Substitutions in a nanobody designed against an ACT domain-containing protein

The target is an ACT domain-containing protein from Spirosomataceae: MSATHLTEHWLQTVYQVVGQERLAFVSDIAQAIQQDETCRLADLHFETDGVQVRGRLTIRTLDARHLFDIPRRLRAVRGVVSVKKV

The starting nanobody, numbered sequentially along its chain, is: QVQLQESGGGLVQAGGSLRLSCAASGRNVNSYDMGWFRQAPGKEREFVAAVDHSGDDTYNADSVKGRFTISRDNAKNTVSLQMNSLKPEDTAVYYCAAWGITFRSSKSSIYWGQGTQVTVSS

A model of the two together, with the target as the first chain:
């Protein structure tokens, strides 16, 4: 059953992430996505004002079950303030 | 542990509309993300649309974007699929699905309904 629920096309979502600036924040965000073999981080852009880090991530997946797990994983990264789908 | 029953399928002319409903029962059904898949004869089951456990976030496959709308009523434990501007290519058995929230993709189980036939005539 698991293989038959994969899509034939990449499903794409874009998230806007705000968090508190700290060493390793961006790498922790990227690792939260890269744990999943069916998820790909297609684009990543982050900026900081010295207090907050703000960024946009483009994520692609072939497994529809993970569409909503992605923002849950992002919100669990230490220092994340908000995650919004664009 | 979760049981799903689809309804609302039928025969409709191209350009028409149908609304599918999925009744969910079982323990903690409001904690599951849910969605619709479809399977046409001779083809693999394909993703159609999904809604998160709260009903606030949705995703539609590109082939149905702008035509289908998924919604969720947690008070009634139902997920609905409003299908507008139907095309013959939408002809398929439509399956309701539910799956648990997980931080790792390989651990999620999926529950399926028995399916409801949608036939779109030209």

All structures and binding outcomes here are computed predictions, and none has been tested by experiment.

The Asp33Asn + Ala50Pro variant is predicted to bind far more weakly than the starting design. Originally, binder Asp33 in CDR1 and Ala50 in CDR2 both rest against target Phe68, and Asp33 forms a salt bridge with target Arg72 despite lying near target Asp69. The variant has no reliable pose. Losing the charge or straining the backbone with proline could be responsible, and the starting sequence remains the working design.

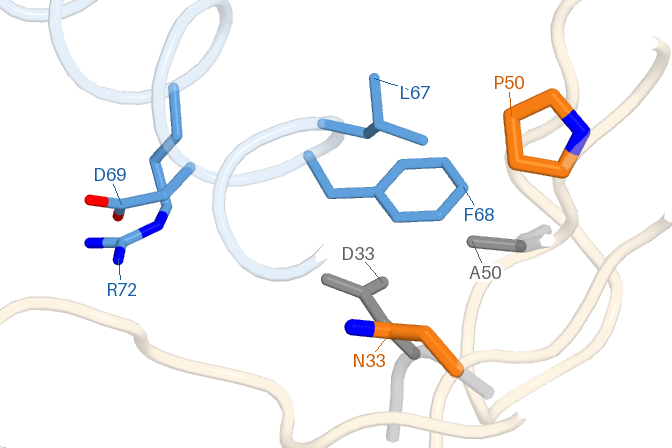
Asp33Asn + Ala50Pro near target Leu67, Phe68, Asp69 and Arg72, with old side chains gray, new ones orange and target residues blue. These views use one predicted model apiece and draw its polar contacts as dashes; the description keeps to bonds found in a majority of the models.

The model suggests that Asp33Arg + Ile101Phe greatly loosens binding relative to the working design. Both original side chains, including Ile101 in CDR3, touch target Arg72. No convincing complex emerges, perhaps because a positive charge now faces that arginine, although the bulkier phenylalanine may contribute.

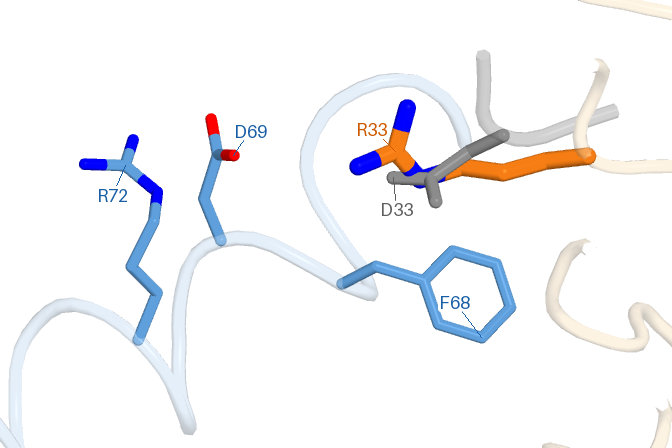
Asp33Arg beside target Phe68, Asp69 and Arg72.

If Asp52Asn + Thr58Ile is applied, predicted binding goes down. In CDR2, residue 52 still lies against target Phe68, and the backbone of residue 58 still hydrogen-bonds to target Lys85. These unchanged contacts do not explain the decline, and the pair is dropped.

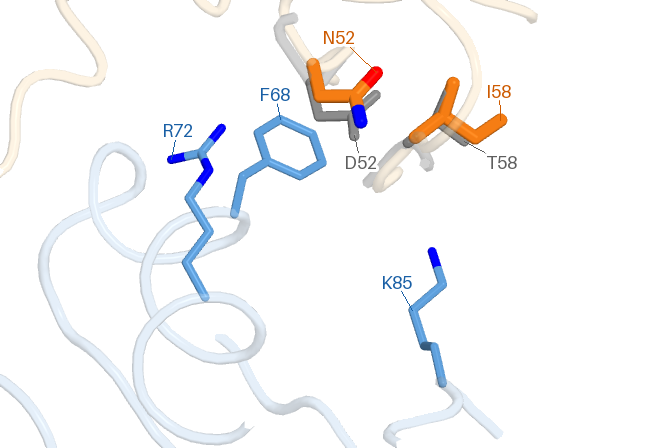
Asp52Asn + Thr58Ile near target Phe68, Arg72 and Lys85.

Compared with the working design, the His53Leu variant is predicted to bind more tightly. This CDR2 position only grazes target Arg72 with either side chain, so the contacts offer no clear reason. His53Leu joins the working design.

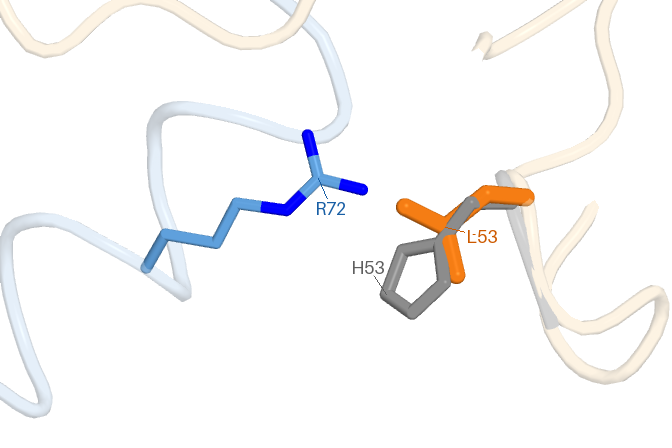
His53Leu beside target Arg72.

The modeled result of Asp52Ile + Trp99Tyr is much looser binding. In the working design, Asp52 meets target Phe68, while Trp99 in CDR3 lies along target Arg65 and hydrogen-bonds to its backbone. The variant cannot be placed with confidence. Tyrosine may fail to reproduce the indole's broad face and bonding geometry, but the change at 52 could matter as much.

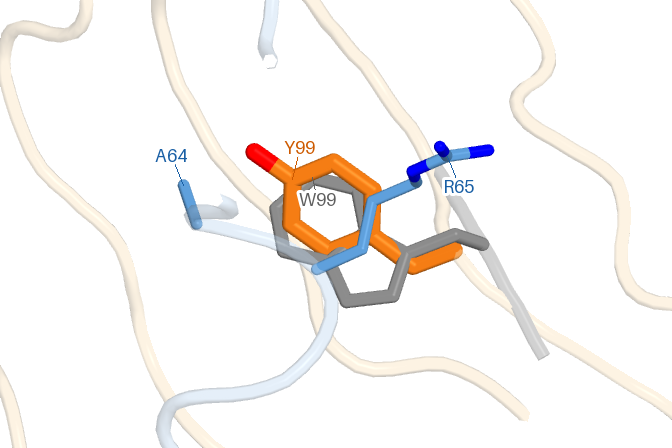
Trp99Tyr near target Ala64 and Arg65, with the variant laid onto the earlier pose.

With Ala50Val + Ile110Thr, expected binding goes up. Valine keeps the contact with target Phe68 and offers more nonpolar surface, while threonine in CDR3 turns simple packing against target Arg65 into a hydrogen bond. Binder Phe37 and Lys107 also reach Arg65, and Lys107 meets target His66. In exchange, binder Phe47, Tyr59 and Thr102 lose contacts with target Leu67, Leu11 and Asp69, respectively. Either substitution could drive the gain, and both are carried forward.

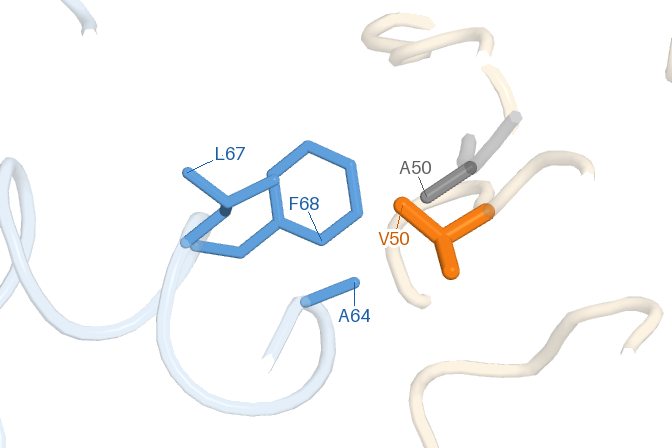
Ala50Val beside target Ala64, Leu67 and Phe68.

The Asp33Gly + Thr110Asn variant is predicted to bind far more weakly than this updated design. Glycine removes the side chain that paired with target Arg72, and asparagine alters the hydrogen-bonding partner of target Arg65. With two polar contacts disturbed and no dependable pose, the cause cannot be assigned.

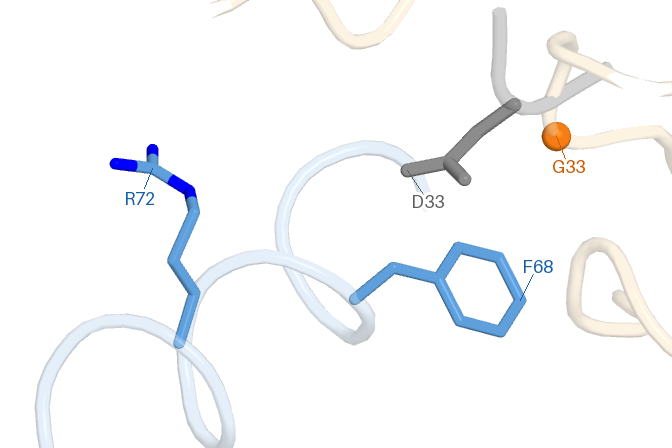
Asp33Gly beside target Phe68 and Arg72.

Modeling suggests that Ile101Pro leaves binding essentially unchanged. Proline packs against target Arg72 as isoleucine does, and the backbone of binder Thr102 regains its hydrogen bond to target Asp69. The position appears to tolerate a compact nonpolar ring, but without a clear gain the working design keeps Ile101.

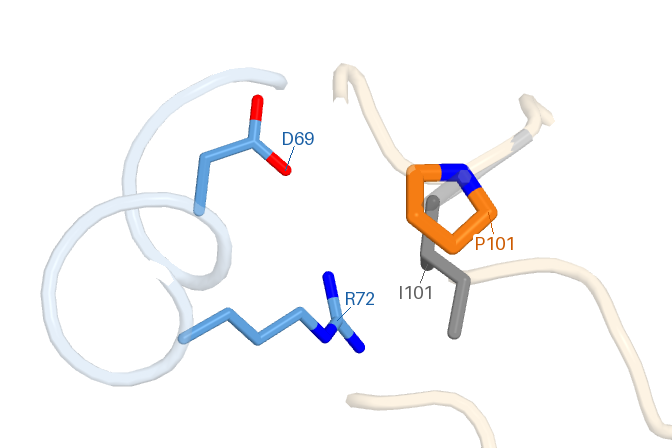
Ile101Pro near target Asp69 and Arg72.

If Val50Ala + Thr110Arg is applied, predicted binding falls sharply. Alanine still touches target Phe68, but Arg110 trades the hydrogen bond to target Arg65 for packing that brings two positive charges together. The surrounding gains and losses that accompanied Ala50Val + Ile110Thr are reversed. Since earlier designs accommodate Ala50, repulsion is a plausible cause, though it is not tested alone.

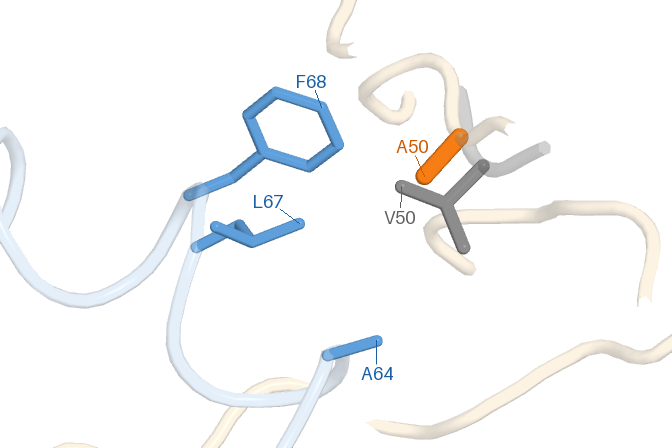
Val50Ala beside target Ala64, Leu67 and Phe68.

The Ser105Gln variant and the working design are predicted to bind about equally. Ser105 in CDR3 only brushes target Asp36, Thr38 and His66, and glutamine makes no persistent contact. Those marginal contacts seem to contribute little, and serine stays.

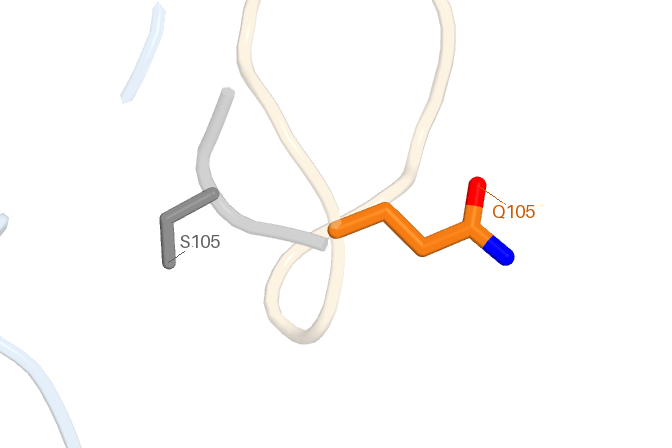
Ser105Gln, with the old binder laid onto the new pose and no target residue close enough to draw.

The model indicates that Val51Tyr + Asp52Ile loosens binding greatly. Before the change, Val51 in CDR2 just reaches target Phe68 and Asp52 rests against it. Afterward there is no trustworthy pose. Ile52 has now appeared in two such variants, which casts suspicion on it, although a large tyrosine could also disrupt CDR2.

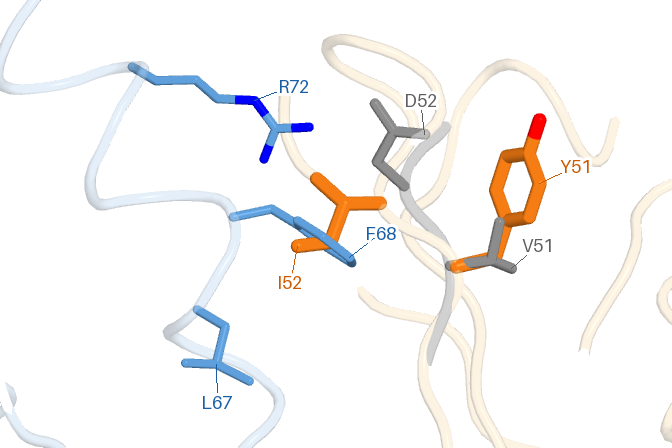
Val51Tyr + Asp52Ile near target Leu67, Phe68 and Arg72, with the variant laid onto the earlier pose.

With Asp33Ala + Asp57Phe, expected binding drops steeply. The two aspartates flank target Phe68, with Asp33 paired to target Arg72 and Asp57, in CDR2, to target Lys85. Neither replacement can form a salt bridge, which may be why the model finds no settled arrangement.

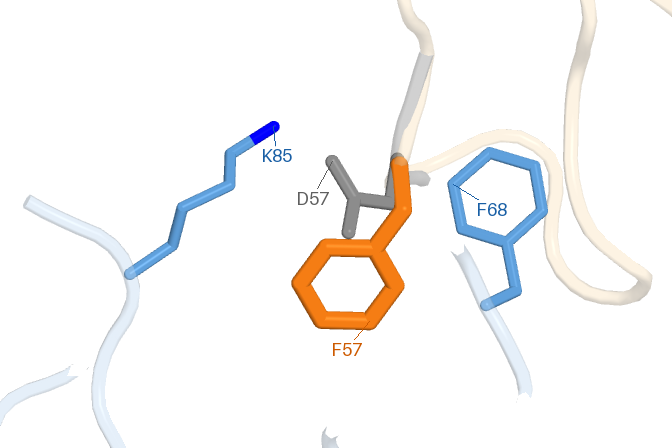
Asp57Phe near target Phe68 and Lys85, with the variant laid onto the earlier pose.

The Asp57Thr + Ser105Asp variant is predicted to bind much more weakly than the working design. Threonine lacks the charge that paired with target Lys85, and the new aspartate occupies a position bordering the acidic target Asp36. Either might explain why its placement is uncertain.

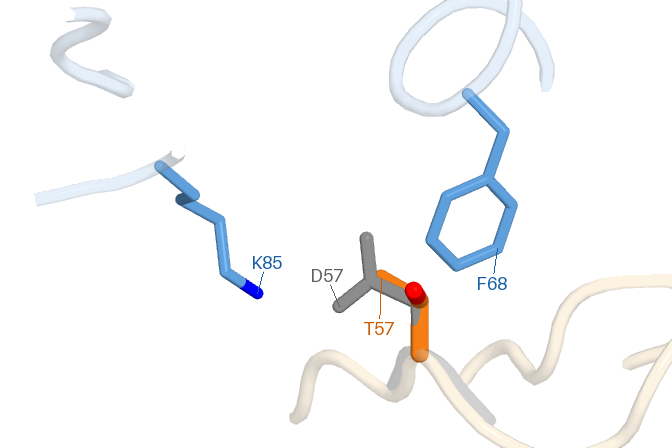
Asp57Thr near target Phe68 and Lys85, with the variant laid onto the earlier pose.

The modeled complex suggests that Ser31Thr + Thr102Tyr tightens binding. Residue 31 in CDR1 makes no lasting contact before or after. Thr102 in CDR3 also has none, but Tyr102 packs against target Asp69 and Arg72 and forms a backbone hydrogen bond to Asp69. Binder Phe103 gains its own backbone bond to Asp69 and packs against target Arg65, while binder Lys107 loses its contacts with Arg65 and His66 and a salt bridge to Asp69. An aromatic ring suits arginine's flat charged group, making tyrosine the likelier contributor, though it is not isolated. Both substitutions enter the working design.

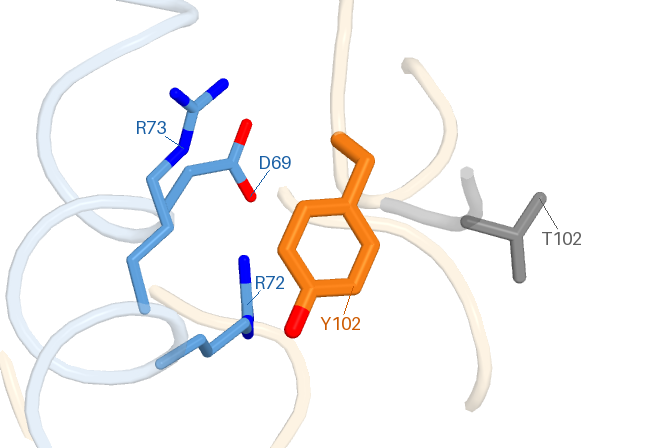
Thr102Tyr near target Asp69, Arg72 and Arg73, with the old binder laid onto the new pose.

If Asp52Tyr + Phe103Leu is applied, predicted binding goes down sharply, and no credible pose remains. Tyrosine may crowd target Phe68 where the small aspartate fitted. Leucine, meanwhile, removes the ring lying against target Arg65 and may unsettle the backbone bond to target Asp69.

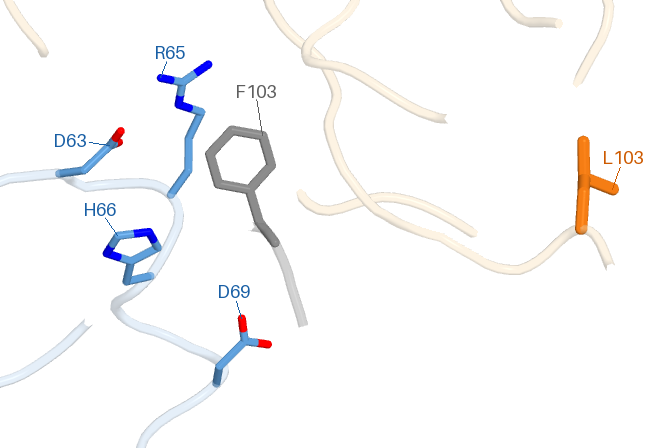
Phe103Leu near target Asp63, Arg65, His66 and Asp69, with the variant laid onto the earlier pose.

The Tyr102Phe variant is expected to bind about as well as the working design. Phenylalanine preserves the backbone bond to target Asp69 and the packing against Asp69 and Arg72, and also touches target Arg73. The hydroxyl therefore seems dispensable, but Tyr102 is retained.

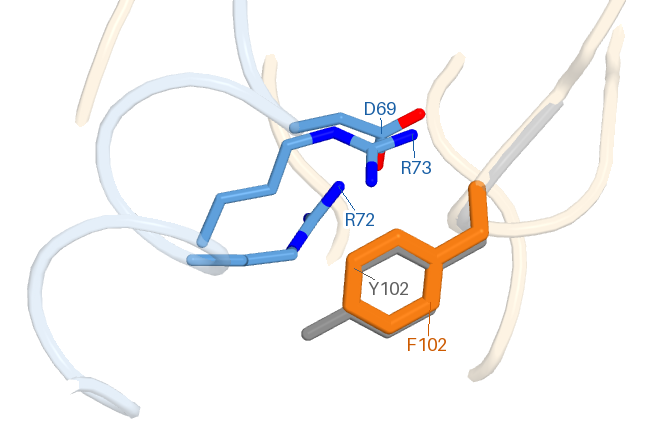
Tyr102Phe near target Asp69, Arg72 and Arg73.

Modeling suggests that Asp57Pro + Ile101Val loosens binding considerably. The new residues still touch target Phe68 and Arg72, respectively, but the salt bridge to target Lys85 disappears and the binder shifts. Binder Thr58 loses its bond to Lys85, and Tyr102 and Phe103 lose their packing against Arg72 and Arg65. A new salt bridge from binder Asp52 to Arg72 and contact between binder Tyr59 and target Leu11 apparently fail to compensate. Because position 101 tolerates proline, the change at 57 is the stronger suspect.

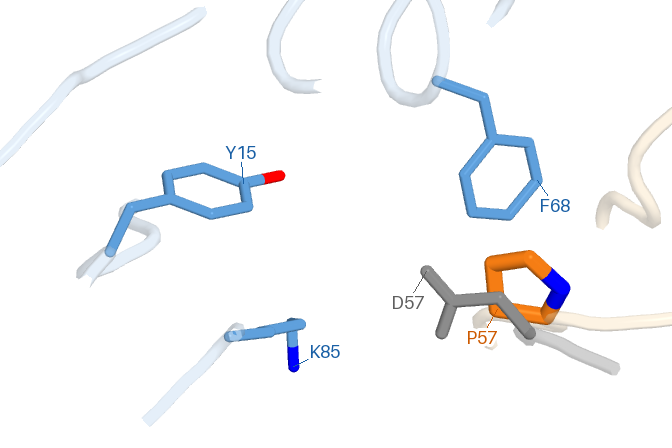
Asp57Pro near target Tyr15, Phe68 and Lys85.

With Asp33Ile + Phe103Asn, predicted binding falls a long way. Isoleucine cannot pair with target Arg72, and asparagine offers no ring to target Arg65. The variant lacks a well-defined pose, and either loss could be responsible.

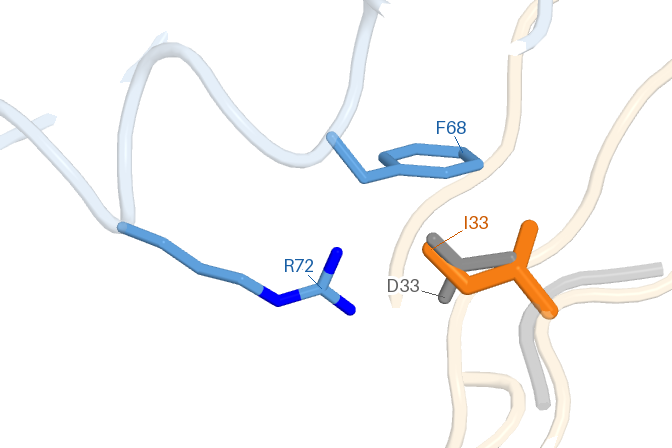
Asp33Ile near target Phe68 and Arg72, with the variant laid onto the earlier pose.

The best design carries Ser31Thr + Ala50Val + His53Leu + Thr102Tyr + Ile110Thr. It has a confidently modeled interface and is predicted to bind far better than the starting design.

Its sequence is: QVQLQESGGGLVQAGGSLRLSCAASGRNVNTYDMGWFRQAPGKEREFVAVVDLSGDDTYNADSVKGRFTISRDNAKNTVSLQMNSLKPEDTAVYYCAAWGIYFRSSKSSTYWGQGTQVTVSS

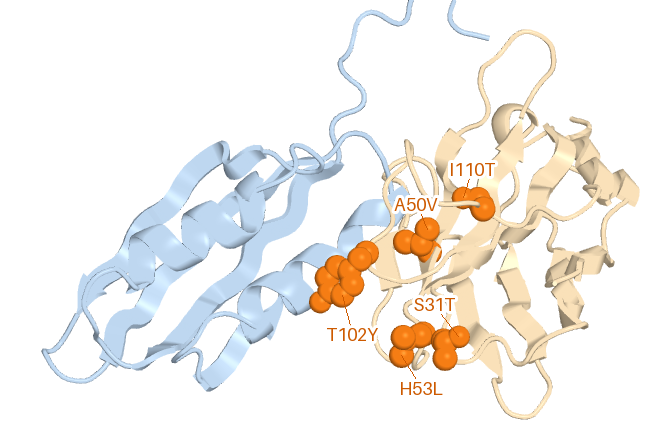
The final complex, with the target pale blue, the binder pale orange and side chains that differ from the start as orange spheres.

The predictions favor a binder that surrounds Phe68 on the target's helix and complements the positive charges nearby. Binder Asp33, Val50, Asp52, Asp57 and Tyr59 enclose that ring, with Asp33 and Asp57 forming salt bridges to target Arg72 and Lys85. Every variant replacing Asp33, Asp52 or Asp57 fares worse in the models, although each carries a second substitution. Binder Phe47 and Tyr59 extend the interface onto the target's strands, at Leu11 and at Thr13 and Tyr15, while binder Arg104 pairs with Asp36 in a target loop.

Around the target's arginines, the predictions favor aromatic and small polar side chains. Binder Phe37, Trp99 and Phe103 lie against Arg65, and Thr110 hydrogen-bonds to it. At Arg72, binder position 101 accepts isoleucine or proline, and position 102 accepts tyrosine or phenylalanine. Leucine is preferred to histidine at binder position 53, for reasons the contacts do not reveal. The models argue against removing the three aspartates, replacing Trp99 or Phe103, or placing a positive charge at binder position 33 or 110, where it would face a target arginine.